# Design review: a minibinder against a Bacteroidota transferase

The target is a transferase from Bacteroidota, possibly a single domain of the full protein.

Target sequence: MKSYKSIGTGIFVHSKVKIGKNVTIGQGSCIGFGDPNDGDLIIEDNVQIGAFCVIHFGAVIRDSAYIDHRCVIGFETEIGCNTQILSGKEVARKSKIGKNCIICGNVADRTIIEDDVTYHGEIAHSHRDANRNWDETEEPSPIIYRGSVVGVNAIIIGPRRIGPCAYIGAGEIVKTDIGEGIALIMGKQQTVKSLRGFIKPRCK

Starting binder, 84 residues: SLQEAFRPLQYLADRGKAQEVLKRILEYAKSGGLAKNLAVVRAYAYLKYVGEFSKLSEEQQARIREILQKIKEKYADEYVIITD

The two are predicted to dock like this:
């Protein structure tokens, strides 16, 4: 007896994937792509997986996470409880996403996103560092601390630390660390407390 | 990769070219490995999703279902493949 509900056809579930209760999997999705010996794929209870997703071995998808249509969940990732990965997004290998996040942007390799983050941005590893030996080293990835908001089409360039409760405005180009409780809007930094927008950092 | 094998099929399906998708499915079925065979199964689901599968003749649809059954048998030890 399968522990999951399939919606539609063209679904692949690898025999070595560990799947909890009350899981749904949409049509065209591949659950357990890659080599099962590279790491377990664990899908906890109440996870919903949309259509045409690819979930790689080594990933851990925590209780009640929601993976929307056409997502790719990379090798050795972790998706925290109640986190939503919105349509068409990739969470690249070795990234760790905390609880209660809303992810509406691609997440580059080895990125850390803490709990309660709202992320609509993009991450670009900074191939612009002319002094870095790109053939021999991996670039460090950013950390987006708890409760932060990264706005639509904001681009985090390089291994930036986005401090707790920060607010990165839509379209911002982030080339430096952003402090706790700081908003970056139109290239200017100000405190988040002065913001009157509809999306606020989910912090206390 | 599965994504690389599937992308041309998706591109054609999105443009209403069901006959070209079938042609590619037949090519993949002849000499494809795991990624291409899974891409065939995914393309079947996608053709139904975008409303292009019904544009194929009943003989062509039967041909695809026959290929899907062979893929299910070939990879039965690794995957549960749902084609209903």
């Amino acid at each position: 007896m399968k522990s999951y509900k399939s919606i539609g056809t063209g679904i692949f579930v690898h025999s070595k994937v560990k799947i909890g209760k009350n899981v749904t999997i949409g049509q065209g999705s591949c659950i357990g792509f890659g080599d099962p010996n590279d790491g377990d794929l664990i899908i906890e209870d109440n996870v919903q997986i949309g259509a045409f997703c690819v979930i790689h071995f080594g990933a851990v998808i925590r209780d009640s996470a929601y993976i929307d249509h056409r997502c790719v969940i990379g090798f050795e990732t972790e998706i925290g409880c109640n986190t939503q990965i919105l349509s068409g997004k990739e969470v690249a290998r070795k990234s760790k996403i905390g609880k209660n996040c809303i992810i509406c942007g691609n997440v580059a390799d080895r990125t850390i996103i803490e709990d309660d983050v709202t992320y609509h941005g993009e991450i670009a590893h900074s191939h612009r560092d002319a002094n870095r030996n790109w053939d021999e080293t991996e670039e460090p990835s950013p950390i987006i601390y708890r409760g932060s908001v990264v706005g639509v089409n904001a681009i985090i360039i390089g291994p930036r630390r986005i401090g707790p409760c920060a607010y990165i405005g839509a379209g911002e180009i982030v080339k430096t660390d952003i402090g706790e409780g700081i908003a970056l809007i139109m290239g200017k930094q100000q405190t988040v407390k002065s913001l009157r927008g509809f999306i606020k950092p989910r912090c206390k | 990769s599965l994504q690389e094998a599937f992308r041309p099929l998706q591109y054609l399906a999105d443009r209403g070219k069901a006959q070209e998708v079938l042609k590619r499915i037949l090519e993949y079925a002849k000499s494809g490995g795991l990624a291409k065979n899974l891409a065939v199964v995914r393309a079947y689901a996608y053709l139904k999703y975008v409303g292009e599968f019904s544009k194929l003749s009943e003989e062509q649809q039967a041909r695809i279902r026959e290929i899907l059954q062979k893929i299910k048998e070939k990879y039965a030890d690794e995957y549960v493949i749902i084609t209903d």

The site consists of short strands and their connecting loops. The target offers exposed backbone from Thr9 to Ser15, beside an aromatic surface formed by Phe12, Phe33 and Phe52. The starting binder pairs its C-terminal strand with that backbone and lays its third helix across the aromatic rings. All structures and binding outcomes here are computed predictions, not measurements.

## Candidate 1

The binder takes glutamate in place of Asp84, its last residue, whose backbone hydrogen-bonds to target Thr9. Compared with the starting design, its predicted binding is equivalent, and Asp84 stays. Glutamate keeps the same bond, which probably depends little on side-chain length.

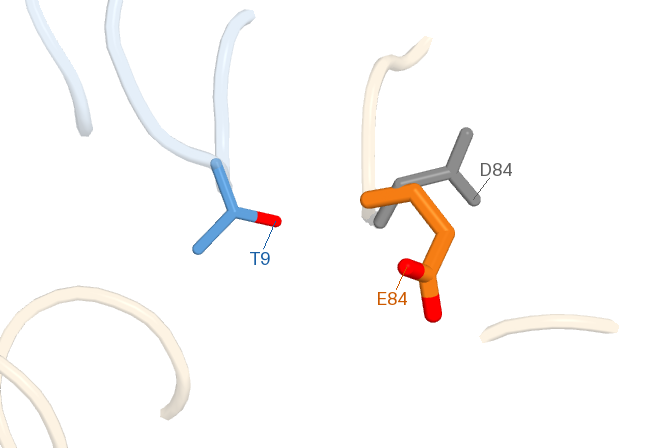
Glutamate in place of binder Asp84 near target Thr9, with the old side chain gray, the new one orange and the target blue. Throughout, dashed lines are the polar contacts of just the one model drawn; the text goes by what most predictions agree on, which may be fewer bonds.

## Candidate 2

The third helix takes tryptophan in place of Leu38 and isoleucine in place of Arg42. The leucine touches target Phe12 and Phe33; the arginine touches target Phe12 and Phe52 and hydrogen-bonds to the backbone of Gly28 and Cys53.

If tested, this candidate is expected to fall behind the starting design, so it is dropped. Tryptophan trades target Phe33 for Cys30 and Val54, isoleucine cannot make the arginine's hydrogen bonds, and contacts further along the helix disappear. The helix may sit less well despite new contacts at the binder's N-terminus, and either mutation could be responsible.

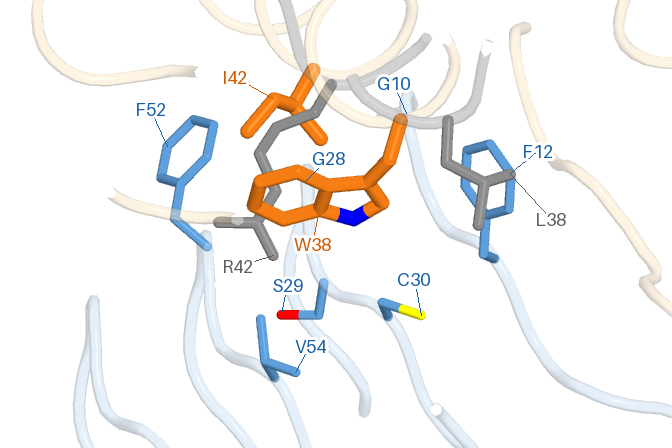
Tryptophan in place of binder Leu38 and isoleucine in place of Arg42, near target Phe12, Gly28, Cys30 and Phe52.

## Candidate 3

The binder's strand takes serine in place of Val80, which pairs backbone to backbone with target Val13. The modelled interface is plausibly as stable as before, and valine stays. The pairing survives, suggesting that it does not need valine's hydrophobic side chain.

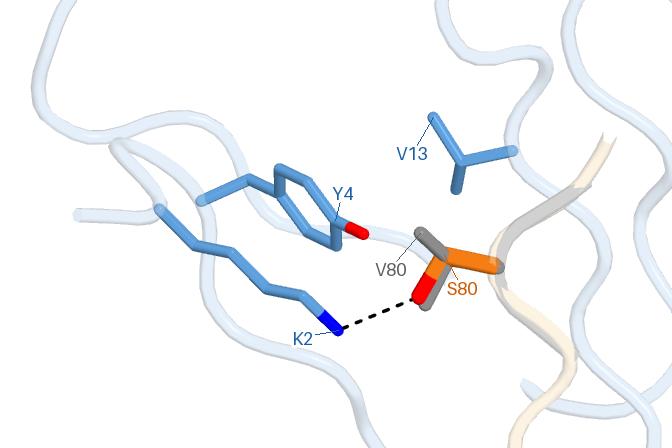
Serine in place of binder Val80, near target Lys2, Tyr4 and Val13.

## Candidate 4

This candidate has lysine in place of Glu78 and glutamate in place of Ile82. Binder Glu78, just before the strand, bonds through its backbone to target Ser15. Binder Ile82 touches target Ile11 and makes backbone bonds from Thr9 to Ile11.

The pair has no clear effect on predicted binding and is not kept. Lysine adds contact with target His14, while glutamate exchanges hydrophobic packing for a salt bridge to target Lys2 and hydrogen bonds to Tyr4 and Ser6. The cost of taking charged groups out of water may offset these gains.

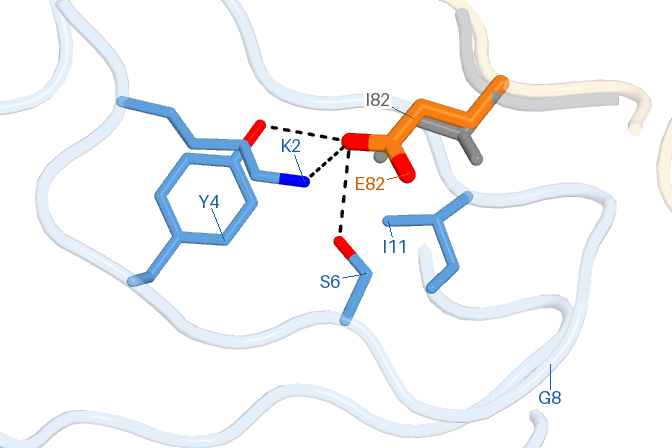
Glutamate in place of binder Ile82, near target Lys2, Tyr4, Ser6 and Ile11.

## Candidate 5

The mutations are lysine in place of Tyr49, a third-helix residue resting against target Phe52, and methionine in place of Ile82, which touches target Ile11. Against the starting design, predicted binding is worse, and neither is kept.

Lysine still reaches target Phe52, and methionine extends to target Tyr4 and Val13, so the contacts do not explain the decline. Losing an aromatic ring or ordering flexible side chains could carry a cost.

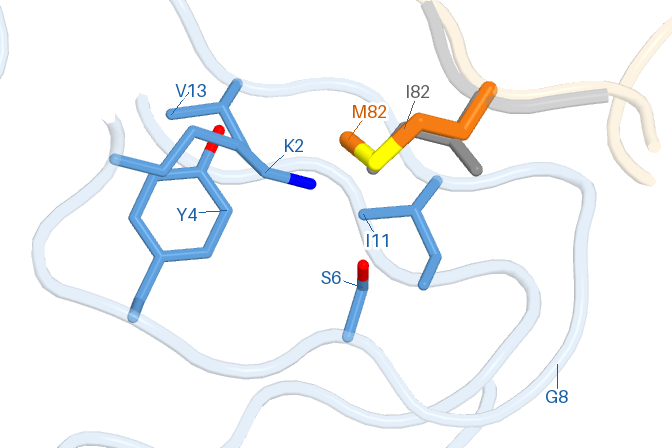
Methionine in place of binder Ile82, near target Tyr4, Ile11 and Val13.

## Candidate 6

The strand takes threonine in place of Val80, the backbone partner of target Val13. In a test, this candidate is predicted to come out level with the starting design, which stands. Threonine preserves both the pairing and valine's branched shape, and its hydroxyl finds no steady target partner.

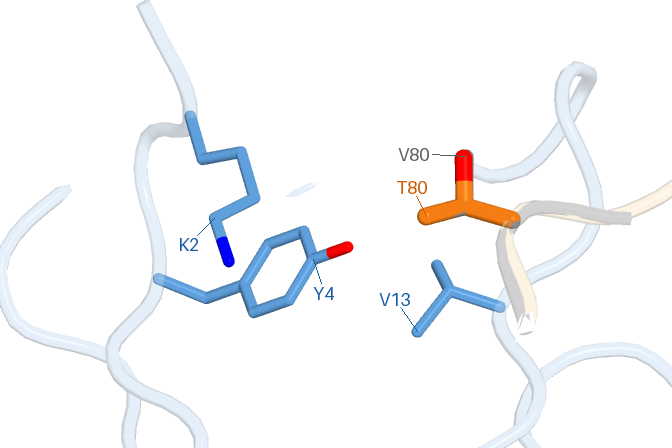
Threonine in place of binder Val80, near target Lys2, Tyr4 and Val13.

## Candidate 7

Just past its strand, the binder takes isoleucine in place of Thr83, whose backbone bonds to target Thr9. The modelled interface is plausibly more stable, making this the best design so far. The contacts are unchanged and do not account for the gain, though isoleucine may help hold the tail in an extended shape.

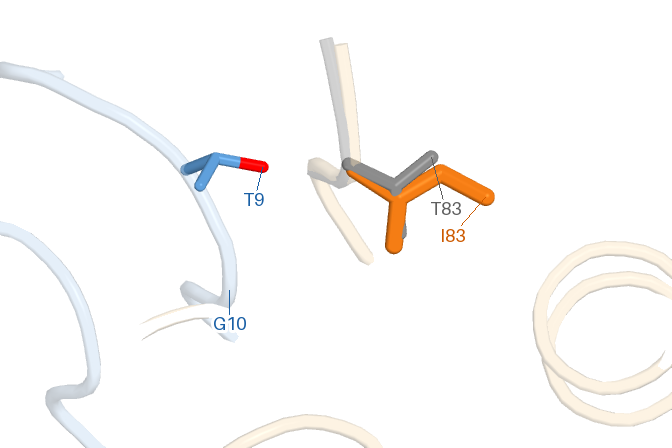
Isoleucine in place of binder Thr83, near target Thr9 and Gly10.

## Candidate 8

The third helix takes serine in place of Val41 and tyrosine in place of Lys48. The valine sits against target Gly10 and Phe12, while the lysine only grazes target Thr9.

Together they weaken predicted binding and are dropped. Serine keeps contact with target Phe12 and hydrogen-bonds to the Gly10 backbone, but tyrosine makes no lasting contact. Binder Leu2 and Tyr49 lose packing, although Leu38 and Arg42 gain some. A polar bond may be a poor substitute for valine's snug fit, but the mutations are not separated here.

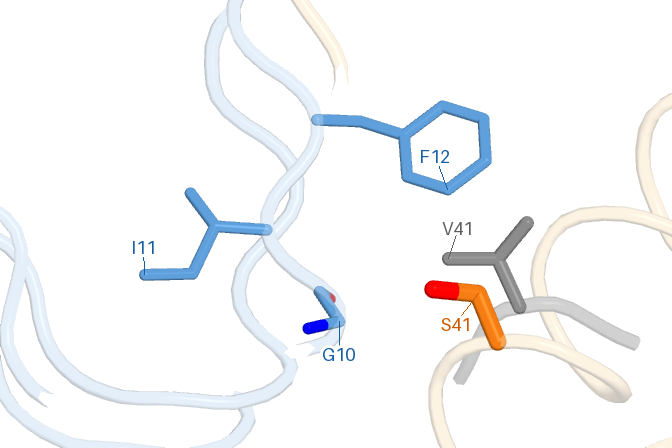
Serine in place of binder Val41, near target Gly10, Ile11 and Phe12.

## Candidate 9

The binder takes tryptophan in place of Arg42. In the best design so far, this arginine lies against target Phe52 and hydrogen-bonds to the backbone of Phe52 and Cys53.

Set against that design, computed binding is worse, so arginine stays. Tryptophan touches target Phe52 but makes no hydrogen bond, suggesting that ring contact cannot replace a polar link to the target backbone here.

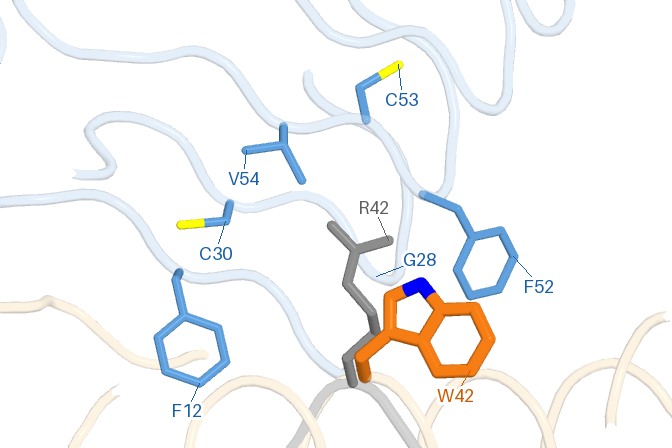
Tryptophan in place of binder Arg42, near target Phe12, Gly28, Phe52 and Cys53.

## Candidate 10

This candidate has alanine in place of Val41, which covers target Gly10 and Phe12. If tested, it is expected to trail the best design so far, and valine stays. Alanine reaches target Phe12 but no longer Gly10. Because glycine has no side chain, the binder probably has to supply the bulk that fills this space.

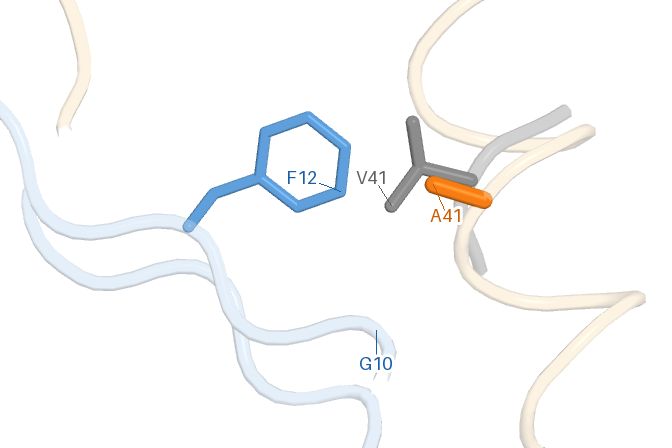
Alanine in place of binder Val41, near target Gly10 and Phe12.

## Candidate 11

The binder takes glutamine in place of both Arg42 and Glu78. The arginine bonds to the backbone of target Phe52 and Cys53, and the glutamate's backbone bonds to target Ser15.

The predicted interface is plausibly more stable, and both mutations are carried forward. Binder Gln42 touches target Phe12 and hydrogen-bonds to the Gly28 backbone, while binder Gln78 adds packing and a backbone bond with target His14. Both ends of the binder also gain contacts. A neutral amide may suit the aromatic surroundings of position 42 better than a charge, but neither mutation can be credited alone.

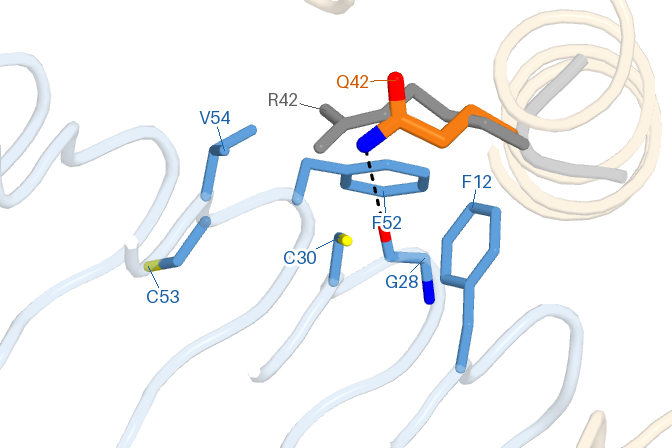
Glutamine in place of binder Arg42, near target Phe12, Gly28, Phe52 and Cys53.

## Candidate 12

The third helix takes glutamate in place of Leu38, which touches target Phe12 and Phe33, and phenylalanine in place of Tyr49, which touches target Phe52. The pair greatly weakens predicted binding and is discarded.

Both new side chains keep the same neighbors. The likeliest cause is a carboxylate buried against aromatic rings without a compensating partner, although the loss of the tyrosine hydroxyl may contribute.

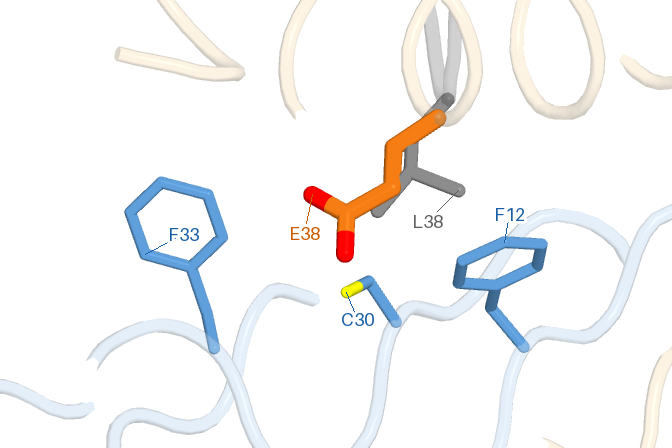
Glutamate in place of binder Leu38, near target Phe12, Cys30 and Phe33.

## Candidate 13

The mutations are glutamate in place of Pro8, a first-helix residue without lasting target contact, and threonine in place of Ile82, which touches target Ile11. Compared with the best design so far, predicted binding is equivalent, and neither is kept.

Glutamate also stays off the target. Threonine loses the side-chain contact but keeps the backbone pairing with target Gly10 and Ile11, which may be what matters more here.

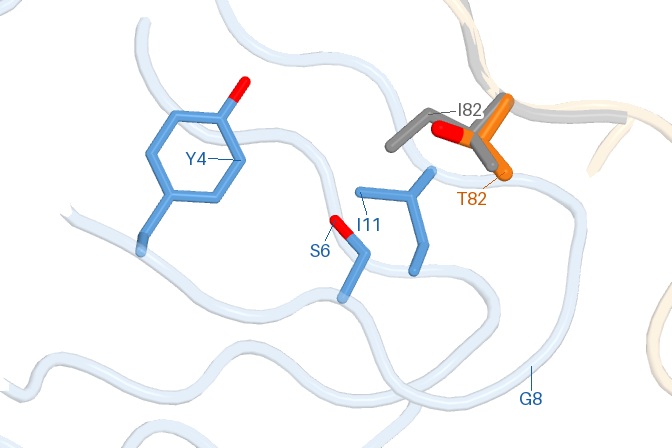
Threonine in place of binder Ile82, near target Tyr4, Ser6 and Ile11.

## Candidate 14

The binder takes methionine in place of Gln3 and leucine in place of Val41. The glutamine, in the N-terminal loop, touches target Val54 and Val72; the valine covers target Gly10 and Phe12.

In a test, the pair is predicted to finish behind the best design so far, so it is dropped. Methionine loses target Val54, leucine loses target Gly10, and binder Asp84 loses contacts with target Thr9. Leucine may lack the compact shape this spot favors, though methionine could share the blame.

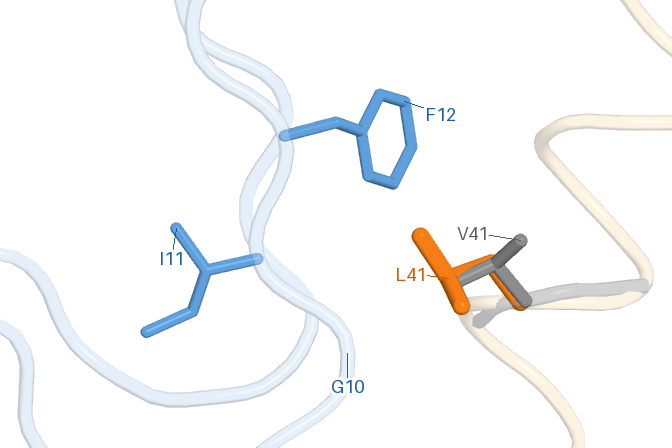
Leucine in place of binder Val41, near target Gly10, Ile11 and Phe12.

## Candidate 15

This candidate has aspartate in place of Leu2 and asparagine in place of Val80. The leucine, in the N-terminal loop, touches target Cys30, Phe33 and Val54; the valine pairs with target Val13.

The modelled interface is plausibly more stable, and this becomes the best design so far. Aspartate gives up target Cys30 but hydrogen-bonds to His56, while asparagine keeps the strand pairing and bonds to target Tyr4. Binder Gln3 also gains a bond to the backbone of target Phe52. These polar links at the rim probably help, though their separate contributions are unknown.

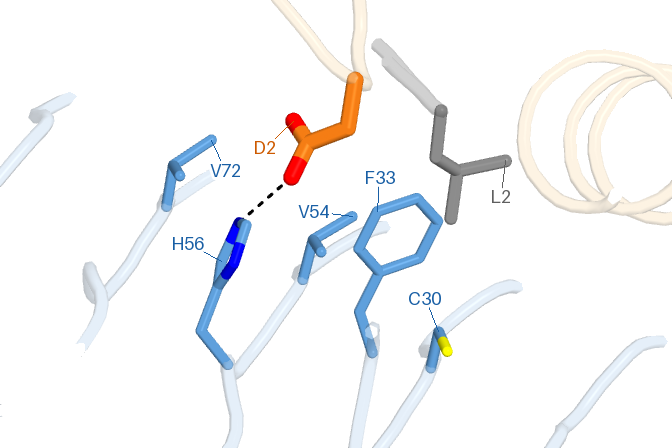
Aspartate in place of binder Leu2, near target Cys30, Phe33, Val54 and His56.

## Candidate 16

The binder takes valine in place of Leu38, now touching target Phe12, Cys30 and Phe33, and alanine in place of Ile82, touching target Ile11. The mutations weaken predicted binding and are dropped.

Valine falls short of target Phe33, alanine keeps only backbone bonds, and binder Asp2 and Gln3 lose their hydrogen bonds. Since position 82 has shed its packing in other candidates without a net penalty, the shorter residue at 38 is the likelier cause.

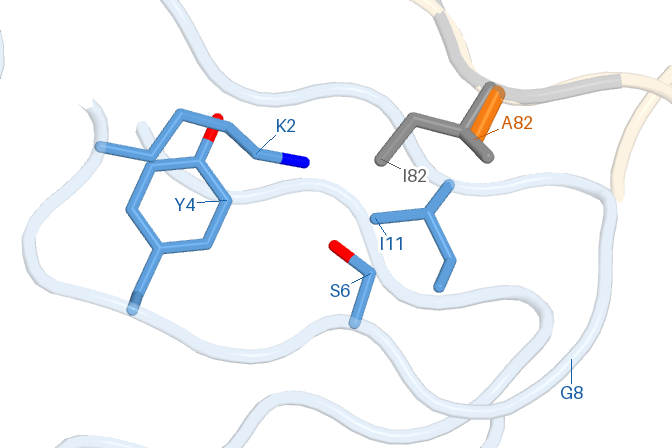
Alanine in place of binder Ile82, near target Tyr4, Ser6 and Ile11.

## Candidate 17

The fourth helix takes lysine in place of Ala62, which makes no persistent target contact. Against the best design so far, computed binding is equivalent, and alanine stays. Lysine finds no target partner either, as expected for a position away from the interface.

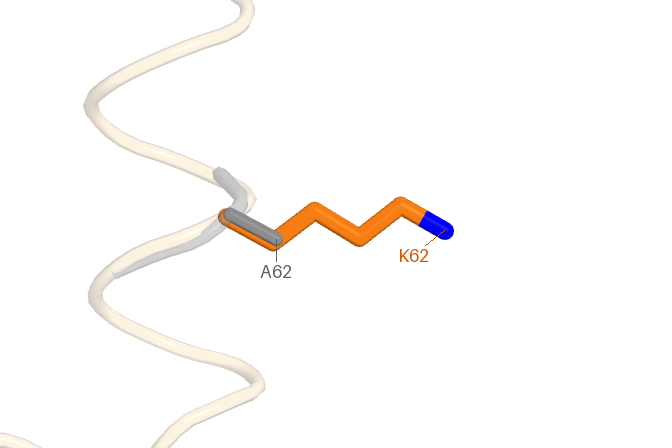
Lysine in place of binder Ala62, with no target residue close enough to be drawn.

## Candidate 18

The mutations are methionine in place of Gln42 and aspartate in place of Asn80. The glutamine touches target Gly28 and Phe52 and bonds to the Gly28 backbone; the asparagine bonds to target Tyr4 and pairs with Val13.

If tested, this candidate is expected to fall behind the best design so far, and it is dropped. Aspartate keeps the asparagine's bonds and adds a salt bridge to target Lys2, whereas methionine retains only target Phe52. The lost backbone bond is a plausible cause, although a cost from the new charge cannot be excluded.

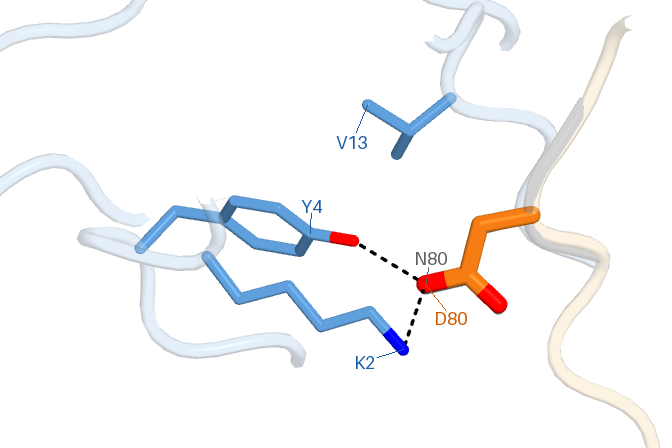
Aspartate in place of binder Asn80, near target Lys2, Tyr4 and Val13.

## The resulting design

Candidate 15 is the best overall, with predicted binding far better than the starting design's and a confidently modelled interface. It carries aspartate in place of Leu2, glutamine in place of Arg42 and Glu78, asparagine in place of Val80, and isoleucine in place of Thr83.

Final sequence: SDQEAFRPLQYLADRGKAQEVLKRILEYAKSGGLAKNLAVVQAYAYLKYVGEFSKLSEEQQARIREILQKIKEKYADQYNIIID

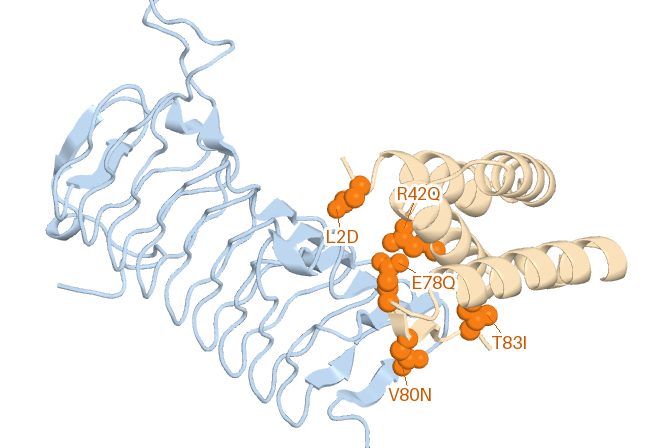
The whole final complex, with the target pale blue, the binder pale orange and the side chains that differ from the start shown as orange spheres.

## What this target wants from a binder

The predictions favor a closely fitted helix over target Phe12, Phe33 and Phe52. Binder position 38 suits leucine, which is hydrophobic and spans target Phe12 and Phe33. Candidates with a larger or smaller residue there fare worse, and the one with glutamate far worse, though each carries a second mutation. Position 41 suits valine, the only residue tried that packs against both target Gly10 and Phe12. Position 42 favors a side chain that hydrogen-bonds to the target backbone, such as glutamine, over hydrophobic or aromatic replacements.

The predictions also favor backbone bonding from binder positions 78 to 84 along target Thr9 to Ser15, with binder Tyr79 lying against target Phe12 and His14. Several side chains in this stretch tolerate change. Isoleucine at 83 improves predicted binding on its own, while glutamine at 78 and asparagine at 80 are supported only as members of pairs.

At the rim, the favored design offers polar partners to target His56 and Tyr4 through binder Asp2 and Asn80. Added contacts are no guarantee, since neither candidate with a salt bridge to target Lys2 comes out ahead. Above all, the predictions argue against burying an acid on the aromatic surface, altering the fit at position 41, or giving up the hydrogen bond from position 42.